Mutating a minibinder against Frankiaceae cysteine dioxygenase

The target is cysteine dioxygenase from Frankiaceae, possibly just one domain of it: MRAAPFLPAECLSDEPGTVELATLRDLTAAFAGVPEIWRPVIHHRPDRRWYTRLLLSATVEVWLIGWYPGQQTEVHDHGGALGAMTVAEGRVEEDRYDRNWTITRVREHLTGSSVGFGAEHVHRVANRGQVVATTIHAYSPPELPMRFAPTPAVPASAVPASAVPAGRDAEAVGAAR

The starting binder is: KLNLTKKEAIALSAKLSDKVRELIKEGAEPKEILKKLEQWVEVQQHEQENFSLERAEQVARGI

Predicted complex (target, then binder):
């Protein structure tokens, strides 16, 4: 079985539209699996999160992101876009939130992980490890404005103990949360 | 400020074009894919020149 073409025609369209979530996941995995595309370009800057856009069409955008240890996004949604992420190197954690900006779950994503995000997904992505990470993200439709948690947001580390179990128990997050 | 220099953008486009040529052998139309790659490079360079402060702030915060 041969996988679909690396850049399916719908991802290169000149007509505005949305591609399916599974297609976005597969697209990020495909870019991650061809280091020749991103390895000559990637930077991991200690002073700020590094990123660049690898593809923009009427239906999708694809981003390459370098995460130095300790770097993270703000808590945000995607403005109604479907999204996907594949970890090309290292690992990242994802804090997931409900629509009231309350943390609900923490997930770890390892090298090779691919994940899709629905239109209402709210999260923050962070490199909390000691090694650089590289991720590839895709969104459809492209360029929708994001919304961000109000300032000051309640960072996961600042959540009162009564609201989150003590210590790092993300691995036990299922039934306990 | 764009994260790629012009040289880096050209090198990336050339590598992506090589991958796409392999996919063309599997059935995609060559002119459409090559045109999209060329447009992609031009769009990245143009966006650097037209990247609004508001867009840049959103990207820095959440992309």
């Amino acid at each position: 079985m041969r996988a679909a073409p690396f850049l399916p025609a719908e991802c290169l369209s000149d007509e505005p539209g949305t591609v399916e979530l599974a297609t976005l996941r597969d697209l990020t995995a495909a870019f991650a699996g061809v280091p020749e595309i991103w390895r000559p370009v990637i930077h991991h800057r200690p002073d700020r999160r590094w990123y660049t856009r690898l593809l923009l069409s009427a239906t999708v955008e694809v981003w390459l992101i370098g995460w130095y240890p300790g770097q993270q996004t703000e808590v945000h949604d995607h403005g109604g876009a479907l999204g996907a992420m594949t970890v090309a190197e290292g690992r990242v954690e994802e804090d997931r939130y409900d629509r009231n900006w309350t943390i609900t779950r923490v997930r770890e994503h390892l090298t090779g992980s691919s994940v899709g995000f629905g239109a209402e997904h709210v999260h923050r992505v962070a490199n909390r490890g000691q090694v650089v990470a590289t991720t590839i993200h895709a969104y459809s439709p492209p360029e929708l404005p994001m919304r961000f948690a109000p300032t000051p947001a309640v960072p996961a580390s600042a959540v009162p103990a009564s609201a989150v179990p003590a210590g790092r128990d993300a691995e036990a997050v299922g039934a306990a949360r | 400020k764009l994260n790629l220099t012009k040289k880096e953008a050209i090198a990336l486009s050339a590598k992506l074009s090589d991958k796409v040529r392999e996919l063309i052998k599997e059935g995609a139309e060559p002119k459409e894919i090559l045109k999209k790659l060329e447009q992609w490079v031009e769009v990245q360079q143009h966006e650097q020149e037209n990247f609004s402060l508001e867009r840049a702030e959103q990207v820095a915060r959440g992309i």

All structures and effects on binding here are computed predictions, not measurements.

Problem: The binder's L2 and N3 are loop residues with no known contacts, since the starting design has no reliable placement on the target. Is the L2->S/N3->I mutant worth pursuing?

Solution: Not for binding, which is predicted to be unchanged. Neither new residue touches the target consistently. The starting sequence remains the best design so far.

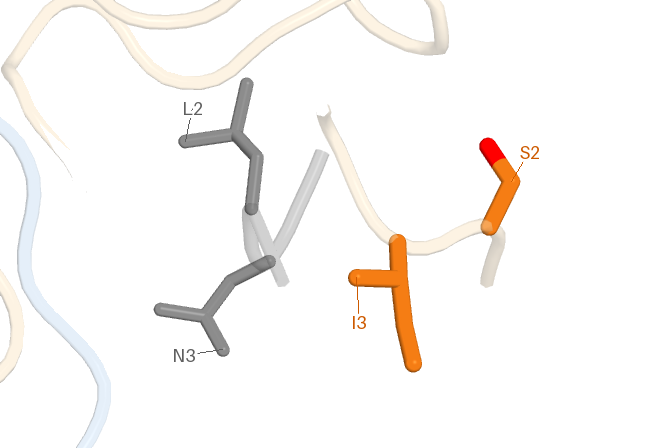
L2->S/N3->I with the old binder laid onto the new pose, old side chains gray and new ones orange, and no target residues (blue in close-ups) near enough to draw. Here and below, any dashes link polar atoms that lie close in one sampled model; the text follows the consensus of the predictions, so the two can differ.

Problem: What's the likely effect of W40->Y/R61->V/I63->D? These binder residues lie in helix 2, helix 3 and the terminal loop, without established partners.

Solution: Likely a loss in binding, so the mutant is dropped. Its placement is too uncertain for contacts to explain why.

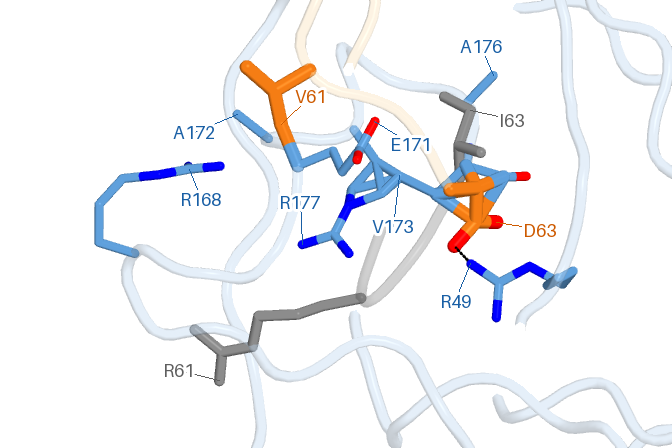
R61->V and I63->D, with target residues including R49, R168 and E171.

Problem: Consider L12->W/I63->W, enlarging binder side chains in helix 1 and the terminal loop, neither with known contacts. Is it worth it?

Solution: Not for binding; no change is expected. The tryptophans offer more nonpolar surface but yield no dependable pose, and are not kept.

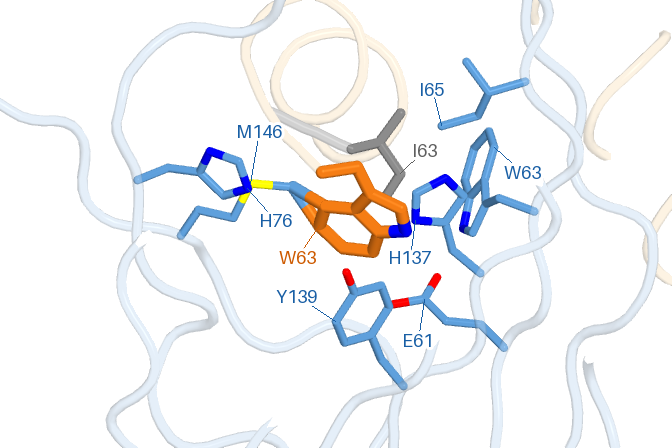
I63->W, with target residues including W63, I65 and Y139.

Problem: What verdict would you give N3->E/E47->D, at binder loop and helix 2 positions whose partners are unknown?

Solution: Neutral; predicted binding is flat. Adding one acidic side chain and shortening another leaves the pose unresolved, and the starting design stays.

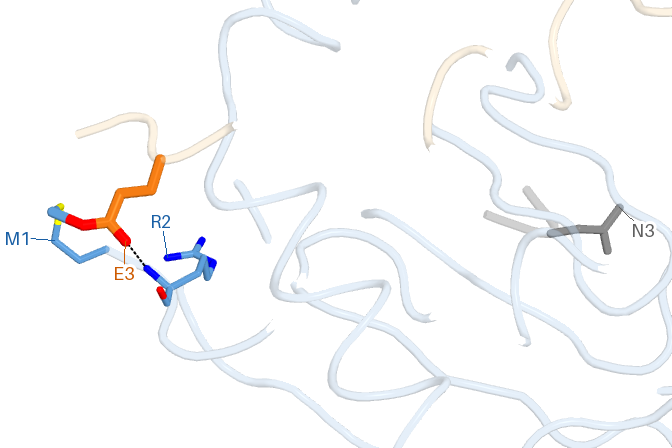
N3->E with the old binder laid onto the new pose, beside target M1 and R2.

Problem: What does L23->Y/E26->D do to affinity? Both binder residues are in helix 1, with no assignable contacts.

Solution: It leaves predicted affinity unchanged. The larger ring and shorter acid produce no convincing interface, and are set aside.

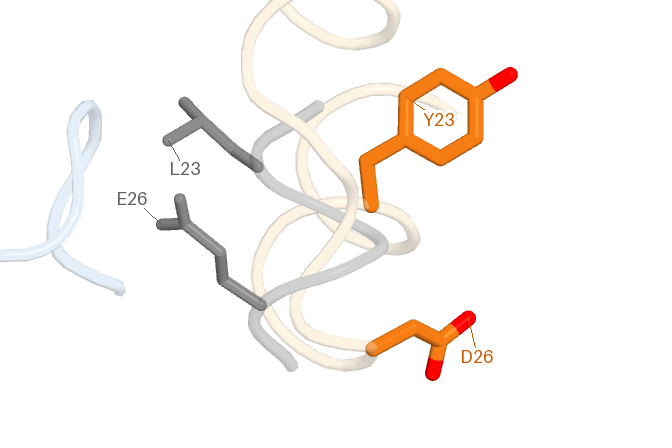
L23->Y/E26->D with the old binder laid onto the new pose and no target residue within drawing range.

Problem: Is L2->N/A60->I/I63->N worth pursuing? The binder's A60 is in helix 3 and the others are in loops, all without known partners.

Solution: No, it is predicted to bind worse and is discarded. Nonpolar side chains are lost at both ends, but the uncertain pose reveals no cause.

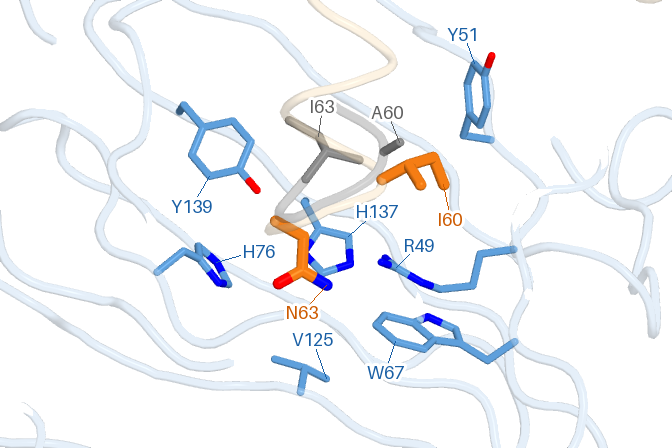
A60->I and I63->N, with target residues including R49, Y51 and W67.

Problem: What's the likely effect of Q39->I/V43->I, a turn apart in the binder's helix 2, where no contacts are established?

Solution: Likely no real change. The helix becomes more hydrophobic without finding a definite site, so the starting design stands.

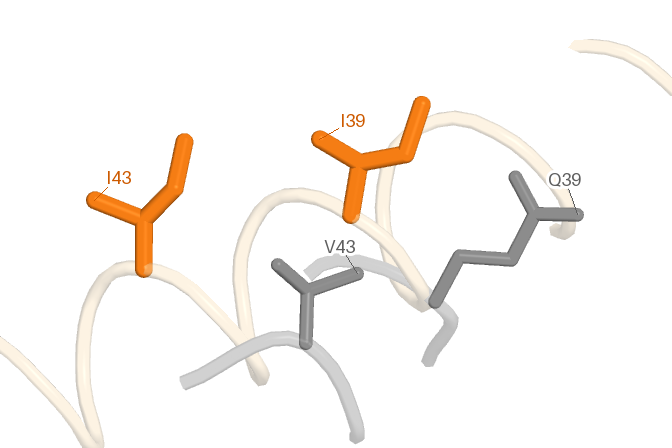
Q39->I/V43->I with the old binder laid onto the new pose and no target residue close enough to show.

Problem: Consider Q44->Y/R61->Y/G62->W, in the binder's helix 2, helix 3 and terminal loop. The old residues have no defined partners. Is it worth it?

Solution: Probably not; binding is predicted to fall, and the mutant is dropped. Its pose is too doubtful to blame any particular ring.

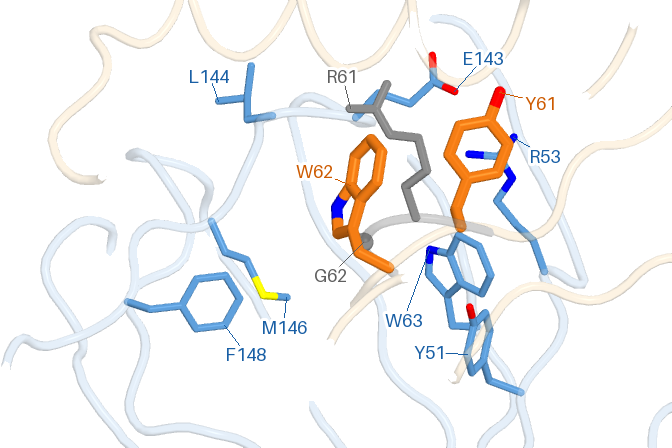
R61->Y and G62->W, with target residues including Y51, W63 and F148.

Problem: What verdict would you give R55->K/R61->E, replacing arginines of unknown role in the binder's helix 3?

Solution: Unfavorable; predicted binding goes down, so both arginines stay. One mutation preserves charge and the other reverses it, but no trustworthy contacts separate their effects.

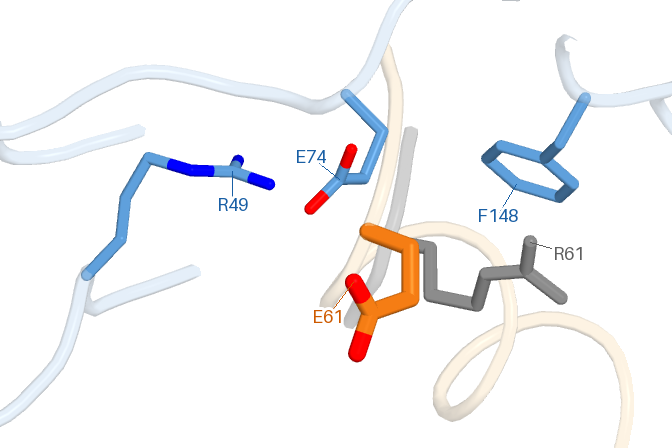
R61->E, with target R49, E74 and F148.

Problem: What does V59->P/A60->E do to affinity? These neighbors in the binder's helix 3 have no established contacts.

Solution: It lowers predicted affinity and is rejected. Proline lacks a backbone NH and may disturb the helix, though the unsettled pose cannot confirm this.

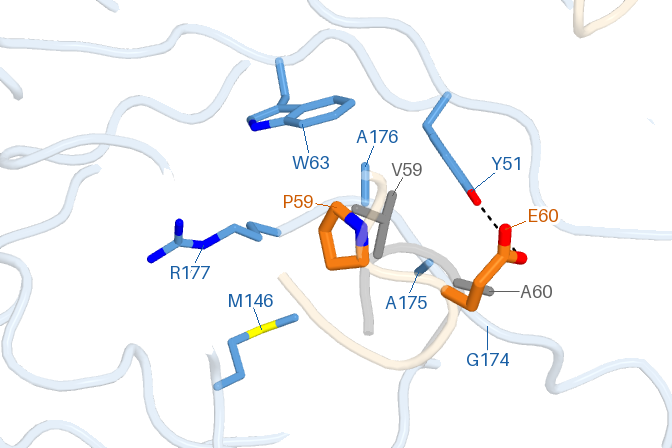
V59->P/A60->E, with target residues including Y51, W63 and M146.

Problem: Is K36->L/Q58->I/R61->Y worth pursuing? The binder's K36 is in helix 2 and the others are in helix 3, none with known partners.

Solution: Yes, it is predicted to bind far better and becomes the best design so far. The binder now has a well-defined pose. Its I58 rests against target M146, while its Y61 lies against target E74 and F148 and forms a backbone-to-backbone hydrogen bond with E74. Binder L36 makes no lasting contact. Less polar side chains may suit the target's methionine and phenylalanine, but no single mutation earns the credit: Y61 also appeared in an earlier mutant that fared worse.

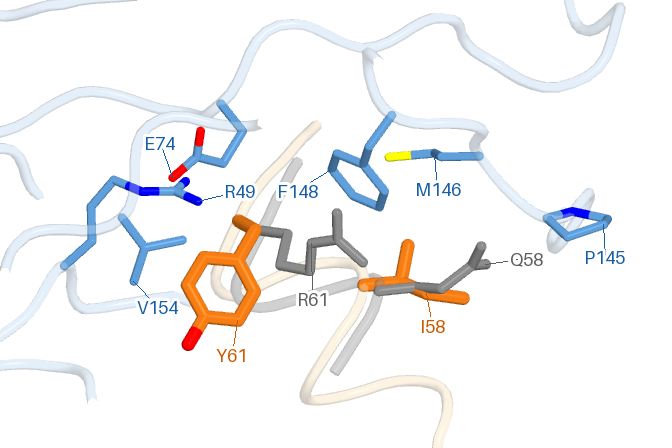
Q58->I and R61->Y, with target residues including E74, M146 and F148.

Problem: What's the likely effect of R21->K/E49->D/Y61->Q? In helix 1, binder R21 touches target L12, L55 and S57, forms a salt bridge with D14 and hydrogen-bonds to the L56 backbone. Binder E49, in helix 2, pairs with target R45, and binder Y61 meets target E74 and F148.

Solution: Likely no real change, so the mutant is not kept. K21 retains everything but the hydrogen bond, D49 pairs with both target R45 and R48, and Q61 preserves the tyrosine's contacts. Binder I63 loses target M146. Conserved charges probably cushion the swaps, and a backbone bond at position 61 needs no aromatic ring.

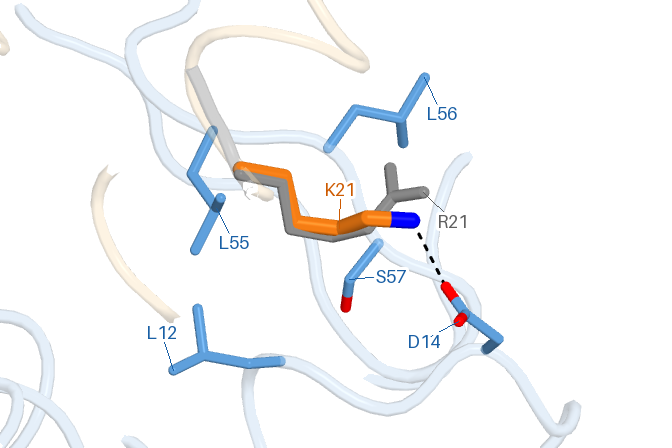
R21->K, with target L12, D14, L55, L56 and S57.

Problem: Consider I24->M/A56->V. Binder I24, in helix 1, sits against target F6, L7 and L12, while the backbone of binder A56, in helix 3, hydrogen-bonds to target Y51. Is it worth it?

Solution: Not for binding; no change is expected, and neither mutation is kept. M24 trades target F6 for F31, apparently one nonpolar contact for another. V56 loses the hydrogen bond and only grazes target E143, L144 and P145. Binder K25 also loses its bond to the target's L12 backbone.

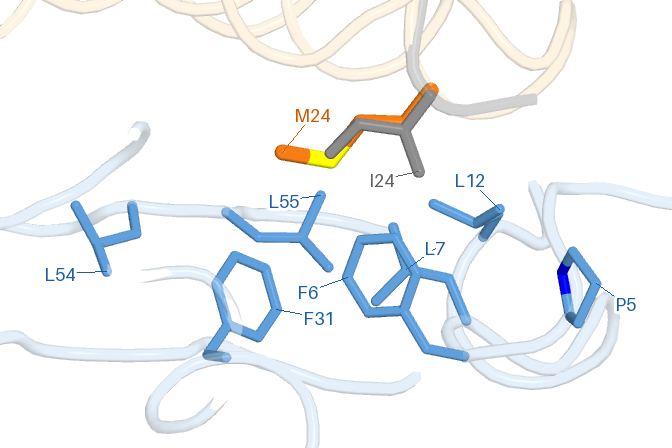
I24->M, with target residues including F6, L7, L12 and F31.

Problem: What verdict would you give P30->L/L34->R/G62->A? In helix 2, binder P30 touches target V34 and I37, and binder L34 touches target I37 and P40. The backbone of binder G62, in the terminal loop, hydrogen-bonds to target R49.

Solution: Neutral; predicted binding is flat, and the best design so far stands. L30 adds target F6, R34 keeps only P40, and A62 retains its bond while reaching H76 and F148. Elsewhere, binder E38 gains target V41, but binder L37 and Q44 lose their packing with target I37 and T52, respectively. Gains and losses may cancel.

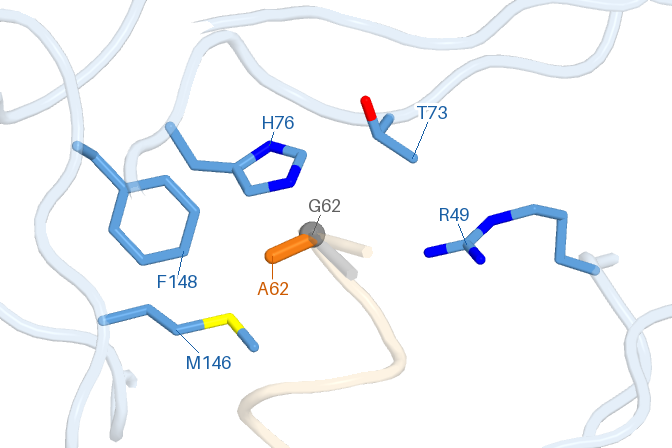
G62->A, with target residues including R49, H76 and F148.

Problem: What does A56->F/I58->Q do to affinity? In helix 3, binder A56 bonds to target Y51 through its backbone, and binder I58 leans on target M146.

Solution: It raises predicted affinity, making this the best design so far. F56 keeps the hydrogen bond and nestles against target Y51 and W63. Q58, the starting residue restored, touches target P145, while binder Q44 loses its packing with target T52. Phenylalanine plausibly reaches an aromatic surface that alanine and valine could not, although the accompanying mutation prevents firm attribution.

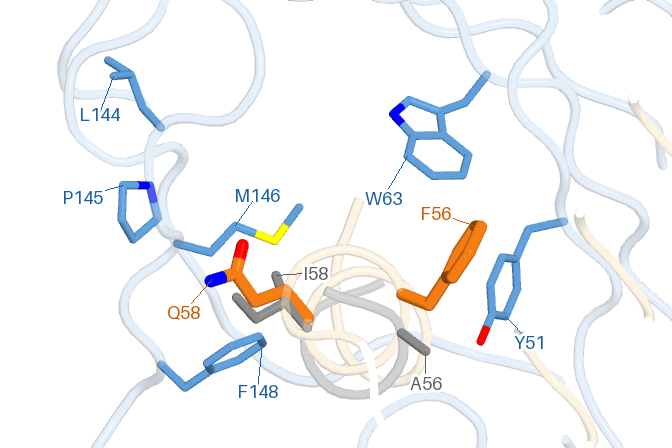
A56->F/I58->Q, with target residues including Y51, W63, P145 and M146.

Problem: Is I33->W/L37->H/R55->F worth pursuing? In helix 2, binder I33 touches target I37, and binder L37 touches target I37 and L54. Binder R55, in helix 3, forms a salt bridge with target E61, lies against W63 and E143, and hydrogen-bonds to the L144 backbone.

Solution: No, it is predicted to bind worse and is dropped. W33 still meets target I37, while H37 leaves it, keeping L54 and bonding to that residue's backbone. F55 touches target R53, E61, W63 and E143 but loses the salt bridge and hydrogen bond. Other contacts shift both ways. An uncharged ring between glutamates and a polar histidine on a nonpolar patch are both plausible costs.

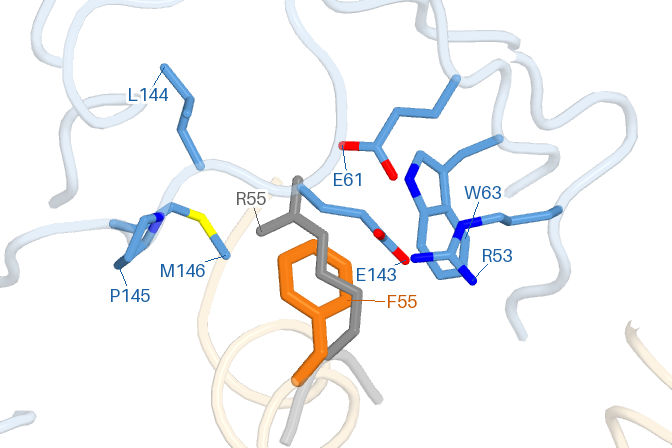
R55->F, with target residues including E61, W63, E143 and L144.

Problem: What's the likely effect of I24->L/A60->F? Binder I24, in helix 1, now touches target F6 and L12. Binder A60, in helix 3, touches target Y51 and bonds to target R49 through its backbone.

Solution: Likely no real change, so neither mutation is carried forward. L24 exchanges target F6 for L7, and F60 adds target R48 to alanine's contacts, while binder Q58 loses target P145. Position 24 seems tolerant of similar nonpolar side chains, and the ring at 60 brings no evident benefit.

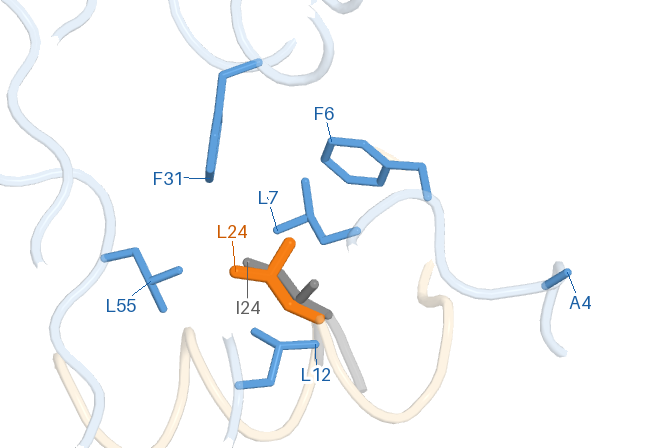
I24->L, with target residues including F6, L7 and L12.

Problem: Consider P30->V/Q58->Y/I63->L. Binder P30, in helix 2, touches target V34 and I37, and binder Q58, in helix 3, touches target P145. The binder's terminal I63 sits among target W63, I65, W67 and H137, its backbone bonding to H76, H78 and Y139. Is it worth it?

Solution: Not for binding; no change is expected, and the mutant is not kept. V30 touches target R2, E36 and I37, with a backbone bond to R2. Y58 spreads across target P145, M146 and F148. L63 meets target W63, I65, Y139 and M146, bonding through its backbone to H76, H123 and Y139. Losses elsewhere, including binder F56's bond to target Y51, may offset the additions.

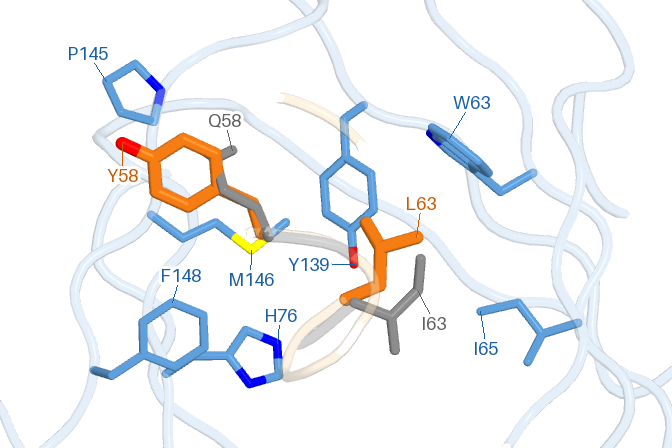
Q58->Y and I63->L, with target residues including W63, Y139, P145 and F148.

The best design overall carries K36->L/A56->F/R61->Y and is predicted to bind far better than the start: KLNLTKKEAIALSAKLSDKVRELIKEGAEPKEILKLLEQWVEVQQHEQENFSLERFEQVAYGI

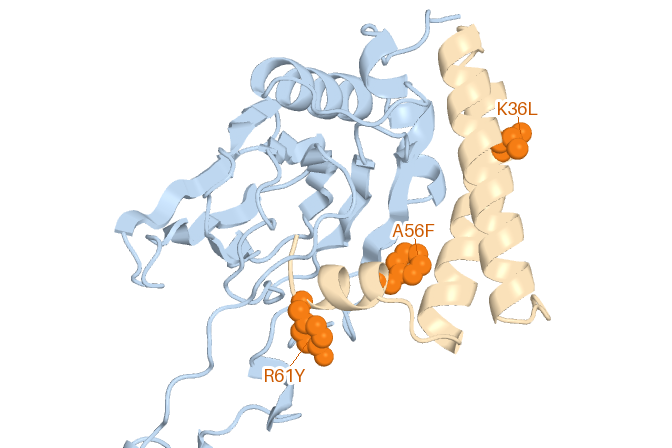
The final complex, with the target pale blue, the binder pale orange and side chains that differ from the start as orange spheres.

The predictions favor nonpolar binder residues at 24, 30, 33, 34 and 37, covering target F6, L12, V34, I37, P40 and L54. Binder W40 and V41 extend this packing along target residues 50 to 55, where binder Q44, Q45 and Q48 add hydrogen bonds, though these positions were not tested individually. The modelled charge pairs call for a positive binder residue at 21 facing target D14, an acid at 49 facing target R45, and arginine at 55 facing target E61.

Toward the binder's C-terminus, the predictions favor phenylalanine at 56 against target Y51 and W63, backbone bonds from 59 to 62 with target R49 and E74, and isoleucine or leucine at 63 beside target W63 and I65. Positions 58 and 61 appear to accept either glutamine or tyrosine.

They argue against replacing R55 with an aromatic ring, putting histidine at 37, proline at 59, or aspartate or asparagine at 63, though each was tried only alongside other mutations.